# Side-chain substitutions in an antibody Fv modelled against a DUF7417 protein

The target is a DUF7417 domain-containing protein.

Target sequence: MTDYDAIGMAEGFVDCPDEETYYKAWQHLIDTGMCWKLQGFFGRAATSMIESGVCTAAKEEKEPLKR

Starting Fv, numbered sequentially along each chain: VH: QVQLVQSGAEVKKPGASVKVSCKASGYTFTDYYMHWVRQAPGQGLEWMGETNLEDGVTTYNEKFKGKATMTRDTSTSTAYMELSSLRSEDTAVYYCTIQTVRGIPGGYWGQGTLVTVSS VL: DIVMTQTPLSLSVTPGQPASISCRSSQSLSLGPGMNNVEWYLQKPGQSPKLLIYKASNRASGVPDRFSGSGSGTGFTLKISRVEAEDVGVYYCFQSSHIILTFGGGTKLEIK

Structure prediction before any mutation:
């Protein structure tokens, strides 16, 4: 899924064929961290998606033992 | 805790400009959006716009485009809203309020800044 | 812009009685099932607004359980199960489900 398609489906300027694809668009914006770098709408909506469980927070690579 | 302290009240003549400041303290300034909200005397709340404090990207309510300019200075943890070409209709209390990028909205508000525009 | 229409414009309530405030949006505020970014604020006389409810139905920290929010899509309600004297002020709904954010016009609550 391209960044353009994900933003457009999330915002509504790209047609989204079904609910599953809509949440995949949001998951893409979450996984890339893009939702936190755009207009505040994206961060607010992404937070709702994560809290409702329809999306998951982006994974950190791993927790390093050596700090 | 995050605290928002706004600059003091201003009295201006029509045609002047004013720059209201909102200083955040306590935490990482760039983890927030800063919102500006207007309340004219005896009137309701109006959302003016928001700034992503990390990159300075601002979304304006269309009503305030050309009237308000919202900026921030990350080195001083301070957000600014400048109003240009002041008119008597710009007389209002102006609030700043923050929302974390990932948190609960509307939890911290400044005390408000009264801007009075009088002939 | 999304218009948020509050009713009633004012309430006069006997202490201990319930109150209900309605907010209707000109467009859907739904991001999906159970996902509506609607907030309710109380502005007490002489104070900054304070958050009561977020995401339509979640109480903010420190808000008494007599306050509850509900609704989805275009219709939202704030209920106070038993009004107390400290609840006096102006209540605003607010939506952040769209790129441009909007407040409702406000509902003044007074004690009868």
């Amino acid at each position: 899924m391209t960044d353009y398609d994900a933003i457009g489906m999330a915002e509504g300027f790209v047609d989204c064929p079904d609910e599953e694809t809509y949440y995949k668009a949001w998951q893409h914006l979450i996984d890339t961290g893009m939702c936190w770098k755009l207009q505040g709408f994206f961060g607010r909506a992404a937070t709702s998606m994560i809290e409702s469980g329809v999306c998951t927070a982006a994974k950190e690579e791993k927790e390093p033992l050596k700090r | 805790q995050v605290q928002l302290v706004q600059s003091g009240a201003e009295v201006k003549k029509p045609g002047a400009s004013v720059k209201v400041s909102c200083k955040a303290s306590g935490y990482t300034f760039t983890d927030y959006y800063m919102h500006w909200v207007r309340q004219a005397p005896g009137q309701g709340l109006e959302w003016m716009g928001e700034t992503n404090l990390e990159d300075g990207v601002t979304t304006y309510n269309e009503k305030f485009k050309g009237k308000a300019t919202m900026t921030r200075d990350t080195s001083t943890s301070t957000a600014y809203m400048e109003l240009s070409s002041l008119r008597s209709e710009d007389t209002a209390v102006y609030y700043c309020t923050i929302q974390t990028v990932r948190g609960i909205p509307g939890g911290y508000w400044g005390q408000g800044t009264l801007v009075t525009v009088s002939s | 812009d999304i218009v948020m229409t509050q009713t009633p414009l004012s309430l006069s309530v006997t202490p201990g009685q319930p109150a209900s405030i309605s907010c209707r949006s000109s467009q859907s505020l739904s991001l999906g099932p159970g996902m509506n970014n609607v907030e309710w604020y109380l502005q007490k006389p002489g104070q900054s607004p304070k958050l009561l409810i977020y995401k339509a139905s979640n109480r903010a920290s420190g808000v008494p359980d007599r306050f509850s929010g509900s609704g989805s899509g275009t219709g939202f309600t704030l209920k106070i199960s038993r009004v107390e004297a400290e609840d006096v002020g102006v209540y605003y709904c607010f939506q952040s489900s769209h790129i441009i954010l909007t407040f409702g016009g406000g509902t003044k609550l007074e004690i009868k």

All structures and binding effects here are computed, and however plausible they look, none has been measured.

## Step 1: light-chain Met35Lys

Light-chain Met35Lys is predicted to bind more loosely than the starting design, our first running best. In CDR-L1, the methionine lies across target Tyr23, Ser48, Met49, Ser52 and Val54. With lysine, no reliable pose emerges. Losing that broad, uncharged contact may be costly in this setting, but there are no new contacts to check the idea against.

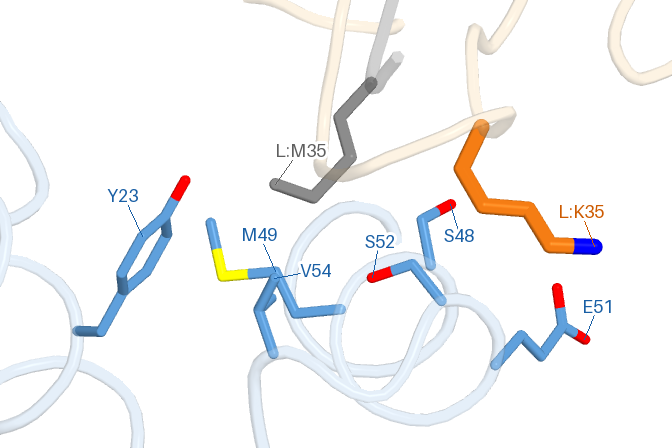
Light-chain Met35Lys near target Tyr23, Ser48, Met49, Glu51, Ser52 and Val54, with the old side chain gray, the new one orange and target residues blue. Here and below, any dashes link polar atoms that lie close in one sampled model; only those that persist from model to model count as bonds in the text.

## Step 2: light-chain Met35Gln

For light-chain Met35Gln, the computed consequence for complex formation is a loss. Glutamine keeps target Ser48 and Ser52 but gives up Tyr23, Met49 and Val54, suggesting that an amide suits these nonpolar neighbours less well. Light-chain Leu31 picks up target Ser48, while heavy-chain Val101 leaves target Trp36.

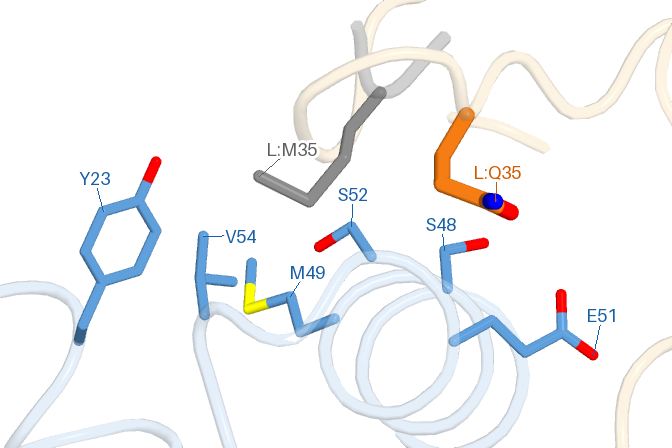
Light-chain Met35Gln with target Tyr23, Ser48, Met49, Ser52 and Val54.

## Step 3: light-chain Pro33Glu

Predicted binding after light-chain Pro33Glu is greatly reduced. This CDR-L1 proline only grazes target Glu19 and Tyr23, and the variant has no dependable pose. A carboxylate placed near target Glu19 could be repelled, which would make even a marginal position matter.

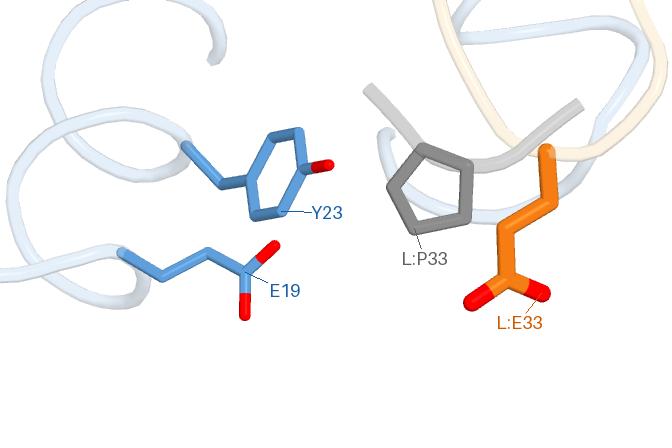
Light-chain Pro33Glu beside target Glu19 and Tyr23.

## Step 4: heavy-chain Gln99Asn and light-chain Leu101Gly

What heavy-chain Gln99Asn and light-chain Leu101Gly do together is sharply reduce modelled binding. Both original residues, in CDR-H3 and CDR-L3 respectively, rest against target Arg44, and the glutamine also hydrogen-bonds to it. The variant cannot be placed with confidence. Shortening one side chain and deleting the other plausibly leaves the arginine unsupported, though we cannot divide the blame.

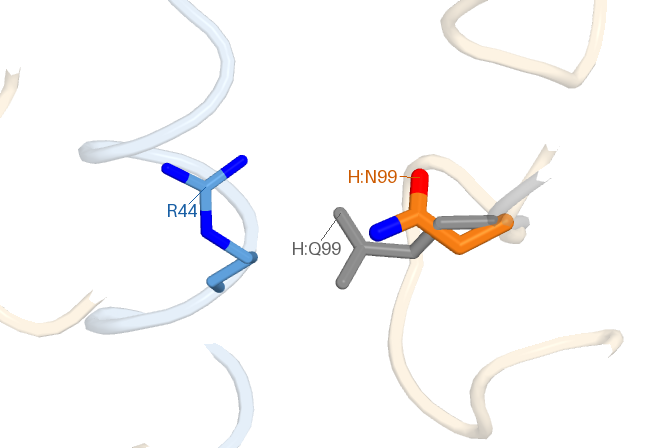
Heavy-chain Gln99Asn next to target Arg44.

## Step 5: light-chain Leu31Ser/Asn37Tyr

Light-chain Leu31Ser/Asn37Tyr is predicted to be looser than the running best. Within CDR-L1, Leu31 contacts target Phe41 and Ala45 and makes a backbone hydrogen bond to target Tyr22, while Asn37 hydrogen-bonds to target Ser48. The variant's pose is uncertain. Serine offers much less nonpolar surface than leucine, a possible cause, but the tyrosine's role is unresolved.

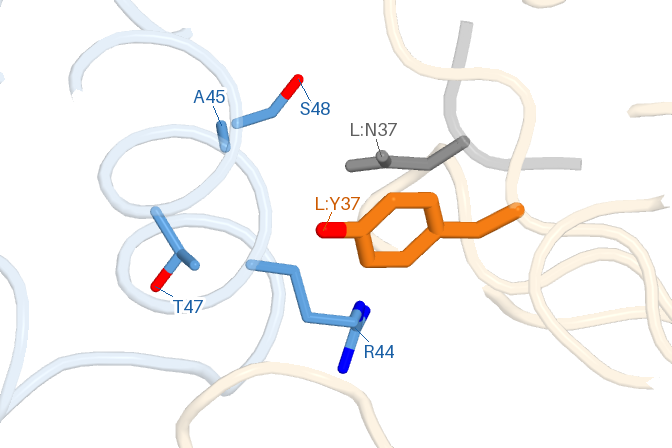
Light-chain Asn37Tyr among target Arg44, Ala45, Thr47 and Ser48.

## Step 6: heavy-chain Asp55Tyr

With heavy-chain Asp55Tyr, the predicted effect on complex formation is a gain. In CDR-H2, aspartate hardly reaches target Lys37, whereas tyrosine lies against it. Lysine has a long hydrocarbon stem, and an aromatic face may use that surface better than a short carboxylate can.

The neighbours adjust too. Heavy-chain Asn52 gains a hydrogen bond to the backbone of target Leu38, and heavy-chain Val57 meets target Leu38 and Gln39. Heavy-chain Tyr33 and Glu50 lose their hydrogen bonds to the target backbone, and light-chain Met35 leaves target Ser52. Tyr55 is carried forward into the new running best.

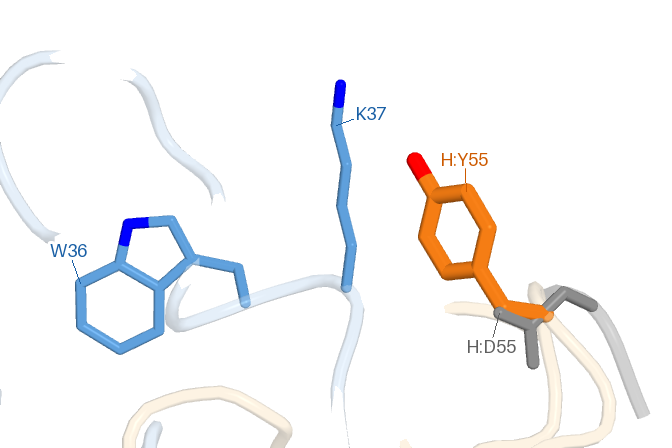
Heavy-chain Asp55Tyr with target Trp36 and Lys37.

## Step 7: light-chain His98Met/Ile99Thr

Computed binding after light-chain His98Met/Ile99Thr is essentially unchanged. At CDR-L3 position 98, either residue merely brushes target Phe41 and Arg44. Threonine at 99 keeps isoleucine's contact with target Phe41 but loses target Glu11, so that contact appears dispensable. Neither substitution is kept.

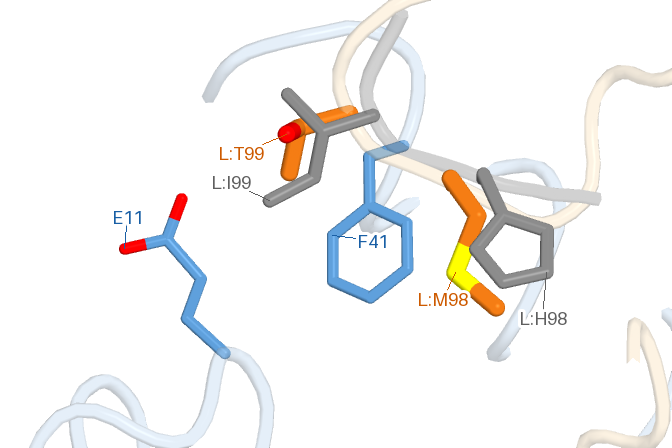
Light-chain His98Met/Ile99Thr near target Glu11 and Phe41.

## Step 8: light-chain Gly32Ala

What light-chain Gly32Ala does is leave predicted binding about where it was. The CDR-L1 glycine scarcely meets target Tyr23, while alanine's methyl group reaches target Met49. The pairing is chemically reasonable but apparently too little to matter alone, and the running best keeps glycine.

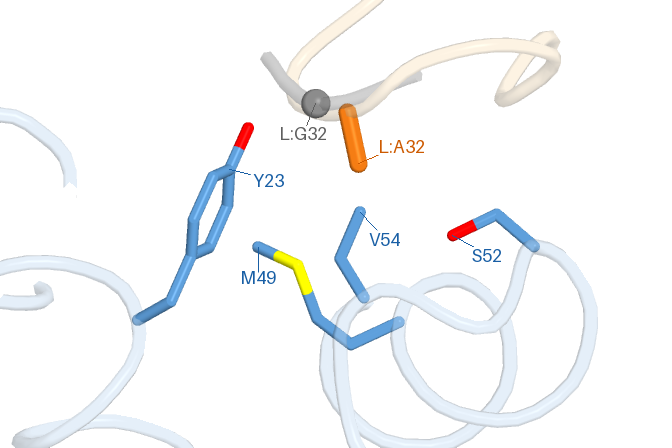
Light-chain Gly32Ala with target Tyr23, Met49, Ser52 and Val54.

## Step 9: heavy-chain Val101Glu

Heavy-chain Val101Glu is expected to bind more loosely than the running best. This CDR-H3 valine sits against target Trp36, while glutamate finds no lasting partner. Target Arg44 also loses its hydrogen bond and packing with heavy-chain Gln99, and its packing with light-chain Ser96. A charge probably suits the tryptophan surface poorly, with effects that spread to the arginine site.

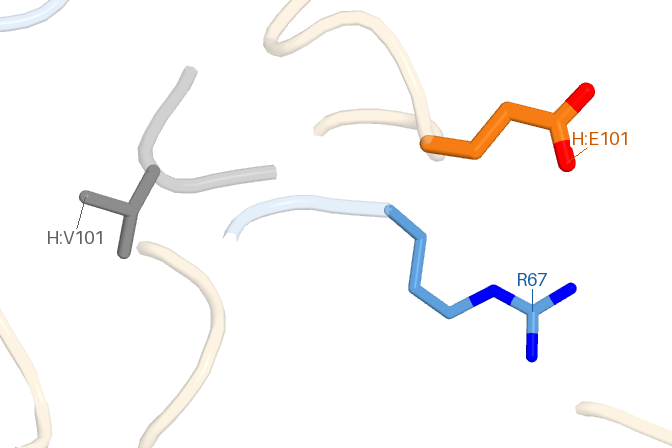
Heavy-chain Val101Glu and target Arg67, with the old binder laid onto the new pose.

## Step 10: light-chain Leu31Ser/Lys55Pro

The modelled consequence of light-chain Leu31Ser/Lys55Pro is a loss in binding. Leu31 contacts target Phe41, and Lys55 in CDR-L2 forms a salt bridge with target Glu51. Neither replacement holds a steady contact. The pose shifts, bringing light-chain Pro33 onto target Ala45 and separating light-chain Ser96 from target Arg44. Either lost anchor could be responsible.

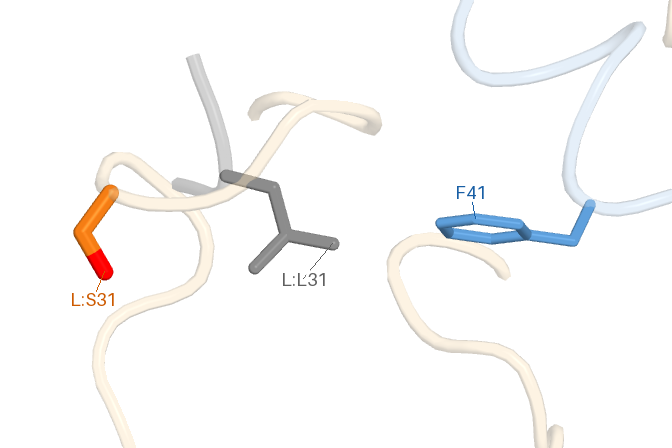
Light-chain Leu31Ser beside target Phe41.

## Step 11: heavy-chain Tyr55Leu

Predicted binding after heavy-chain Tyr55Leu is reduced. Leucine still touches target Lys37, but heavy-chain Asn52 loses a hydrogen bond to the backbone of target Trp36, and heavy-chain Val57 leaves target Leu38 and Gln39. The contacts surrendered in step 6 return. Touching the lysine thus seems insufficient, and the ring may help position the whole loop. Tyrosine stays.

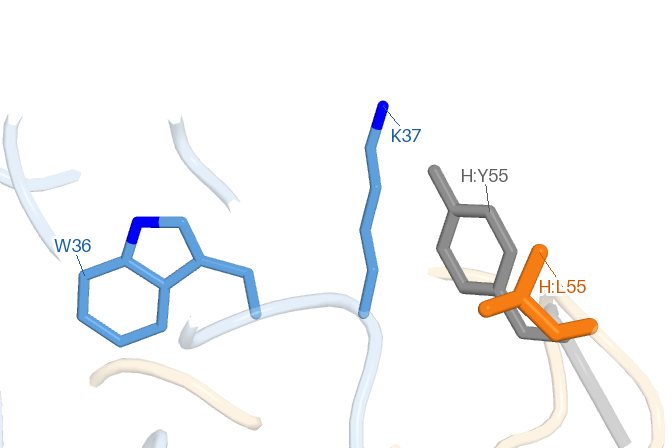
Heavy-chain Tyr55Leu with target Trp36 and Lys37.

## Step 12: heavy-chain His35Arg/Arg102Lys

What heavy-chain His35Arg/Arg102Lys does is leave computed binding much as it was. In CDR-H1, a histidine at the fringe of target Arg44 gives way to a nearby like charge. In CDR-H3, lysine loses arginine's contact with target Trp36 and just skims target Thr47. Both changes look unfavorable, so the contacts do not explain the tolerance. Neither is kept.

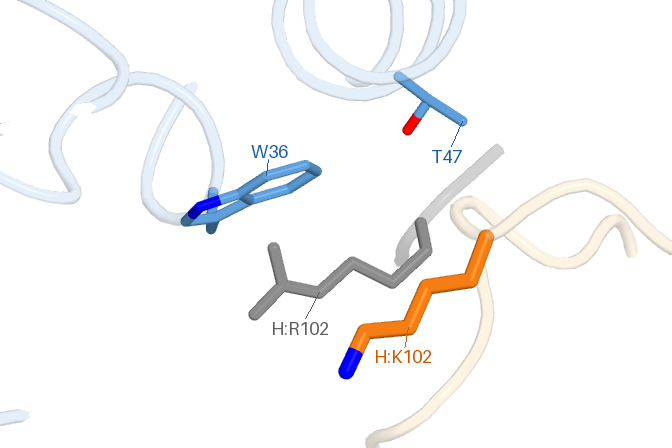
Heavy-chain Arg102Lys near target Trp36 and Thr47.

## Step 13: heavy-chain Gly103Thr and light-chain Pro33Tyr

Heavy-chain Gly103Thr with light-chain Pro33Tyr is predicted to be indistinguishable from the running best. The CDR-H3 glycine is marginal to target Thr47, and threonine makes no stable contact. Proline here contacts target Tyr23 and Val54, with a backbone hydrogen bond to target Ser52. Tyrosine retains all of these and adds target Ser48 and Met49.

Meanwhile, light-chain Met35 gains packing against target Arg44 and heavy-chain Gln99 loses it. The pair is not kept, but it suggests that the trouble in step 3 was charge more than size.

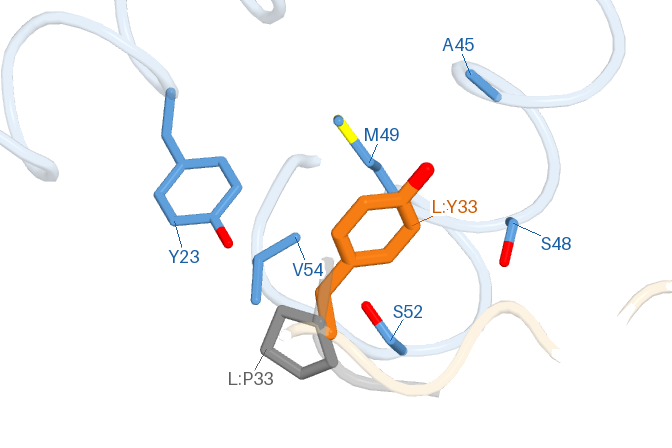
Light-chain Pro33Tyr among target Tyr23, Ser48, Met49, Ser52 and Val54.

## Step 14: light-chain Lys55Met/Ser96Asn

For light-chain Lys55Met/Ser96Asn, the predicted result is a loss in binding. Methionine resembles lysine in shape but cannot form the salt bridge to target Glu51. In CDR-L3, asparagine stays against target Arg44 without serine's backbone hydrogen bond. Heavy-chain Ile104 gains target Arg67, and light-chain Met35 gains target Ser52 and Val54, but this packing apparently cannot replace the polar interactions.

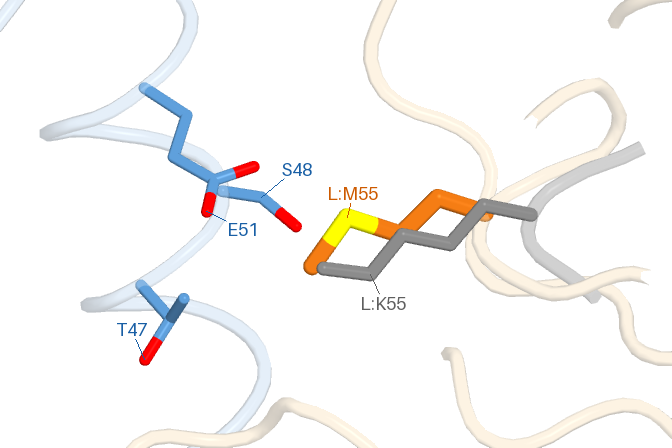
Light-chain Lys55Met with target Thr47, Ser48 and Glu51.

## Step 15: heavy-chain Tyr33Asn and light-chain Leu101Lys

Modelled binding after heavy-chain Tyr33Asn and light-chain Leu101Lys is greatly reduced. The CDR-H1 tyrosine covers target Gly40, where the absence of a side chain lets a ring approach the helix closely. The leucine flanks target Arg44. No trustworthy pose results, and both the lost ring and a positive charge beside the arginine are possible causes.

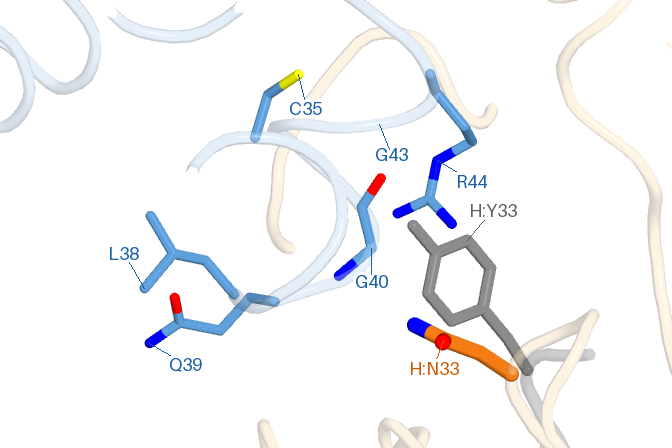
Heavy-chain Tyr33Asn near target Leu38, Gln39, Gly40 and Arg44, with the variant laid onto the earlier design's pose.

## Step 16: light-chain Asn37Phe

What light-chain Asn37Phe does is leave predicted binding roughly level. Asparagine now makes only glancing contact with target Arg44 and Ser48, while phenylalanine nestles against both and against target Ala45, so a ring can fit here.

Heavy-chain Tyr33 and Glu50 regain their hydrogen bonds to the target backbone, and Tyr33 also meets target Gln39. However, Glu50 loses its salt bridge to target Arg44, and heavy-chain Asn52 and Val57 release target Leu38. Gains and losses may cancel, and the substitution is not kept.

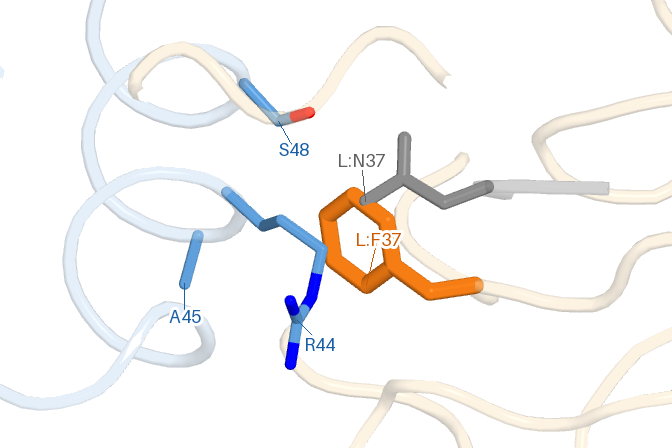
Light-chain Asn37Phe against target Arg44, Ala45 and Ser48.

## Step 17: light-chain Gly32Ala/Met35Lys

Light-chain Gly32Ala/Met35Lys is predicted to bind more tightly than the running best. Alanine contacts target Ser48 and Met49, where glycine only skirted target Tyr23. Methionine, by now resting on target Ala45 and Ser48, gives way to a lysine lying along target Ser48, Glu51 and Ser52. Its charge may complement the glutamate, although no salt bridge is seen.

Recall that alanine alone made no predicted difference, and that lysine alone was unfavorable before heavy-chain Tyr55 arrived. Lysine's value therefore seems to depend on context, whether the alanine, the tyrosine or both. The pair is carried forward.

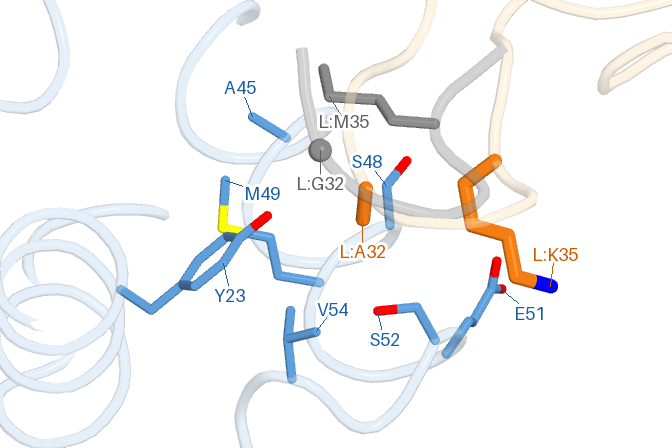
Light-chain Gly32Ala/Met35Lys with target Tyr23, Ala45, Ser48, Met49, Glu51 and Ser52.

## Step 18: light-chain Lys35Arg/Ser96Trp

The computed consequence of light-chain Lys35Arg/Ser96Trp is a large loss in binding. Arginine keeps the charge but loses target Glu51 and only brushes target Ser48 and Ser52. Tryptophan touches target Arg44 without the backbone hydrogen bond. Light-chain Leu31, Ala32 and Pro33 lose target Ser48, Met49 and Val54, respectively. Either bulkier side chain might be pushing CDR-L1 away.

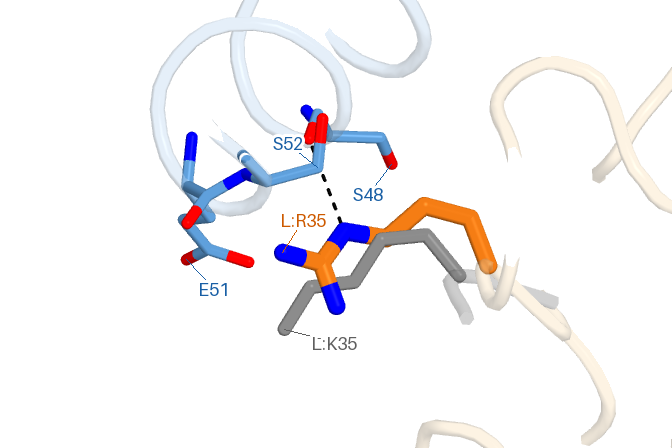
Light-chain Lys35Arg beside target Ser48, Glu51 and Ser52.

## The best design and what the target wants

The overall best, from step 17, carries heavy-chain Asp55Tyr and light-chain Gly32Ala/Met35Lys. It is predicted to bind far better than the starting design, with moderate confidence in the modelled interface.

Final sequences: VH: QVQLVQSGAEVKKPGASVKVSCKASGYTFTDYYMHWVRQAPGQGLEWMGETNLEYGVTTYNEKFKGKATMTRDTSTSTAYMELSSLRSEDTAVYYCTIQTVRGIPGGYWGQGTLVTVSS VL: DIVMTQTPLSLSVTPGQPASISCRSSQSLSLAPGKNNVEWYLQKPGQSPKLLIYKASNRASGVPDRFSGSGSGTGFTLKISRVEAEDVGVYYCFQSSHIILTFGGGTKLEIK

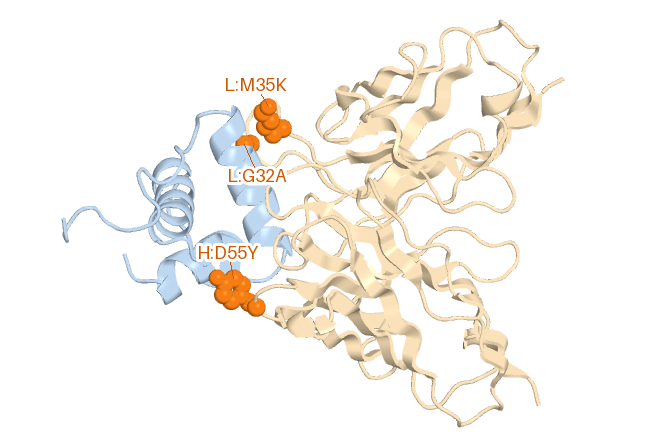
The whole final complex, with the target pale blue, the binder pale orange and side chains that differ from the start shown as orange spheres.

The predictions favor enclosing target Arg44 with an acid at heavy-chain 50, a hydrogen-bonding glutamine at heavy-chain 99, a small serine at light-chain 96 and a nonpolar leucine at light-chain 101. The evidence for the last three comes from paired substitutions, and the acid is never varied.

Around target Trp36 to Gly40, they favor heavy-chain rings at 55 against Lys37 and at 33 over Gly40, with nonpolar Val101 on Trp36. Heavy-chain Asn52 and Val57 complete this patch.

From target Ala45 to Val54, they favor close CDR-L1 packing by light-chain Leu31, Ala32 and Pro33. Near target Glu51, they favor light-chain Lys55 for its salt bridge and, in the final context, light-chain Lys35.

They disfavor glutamate at light-chain 33 or heavy-chain 101, and combinations that shrink light-chain Leu31, remove the Glu51 salt bridge or disturb the residues enclosing Arg44. Extra contact alone, as with rings at light-chain 33 and 37, brings no predicted gain.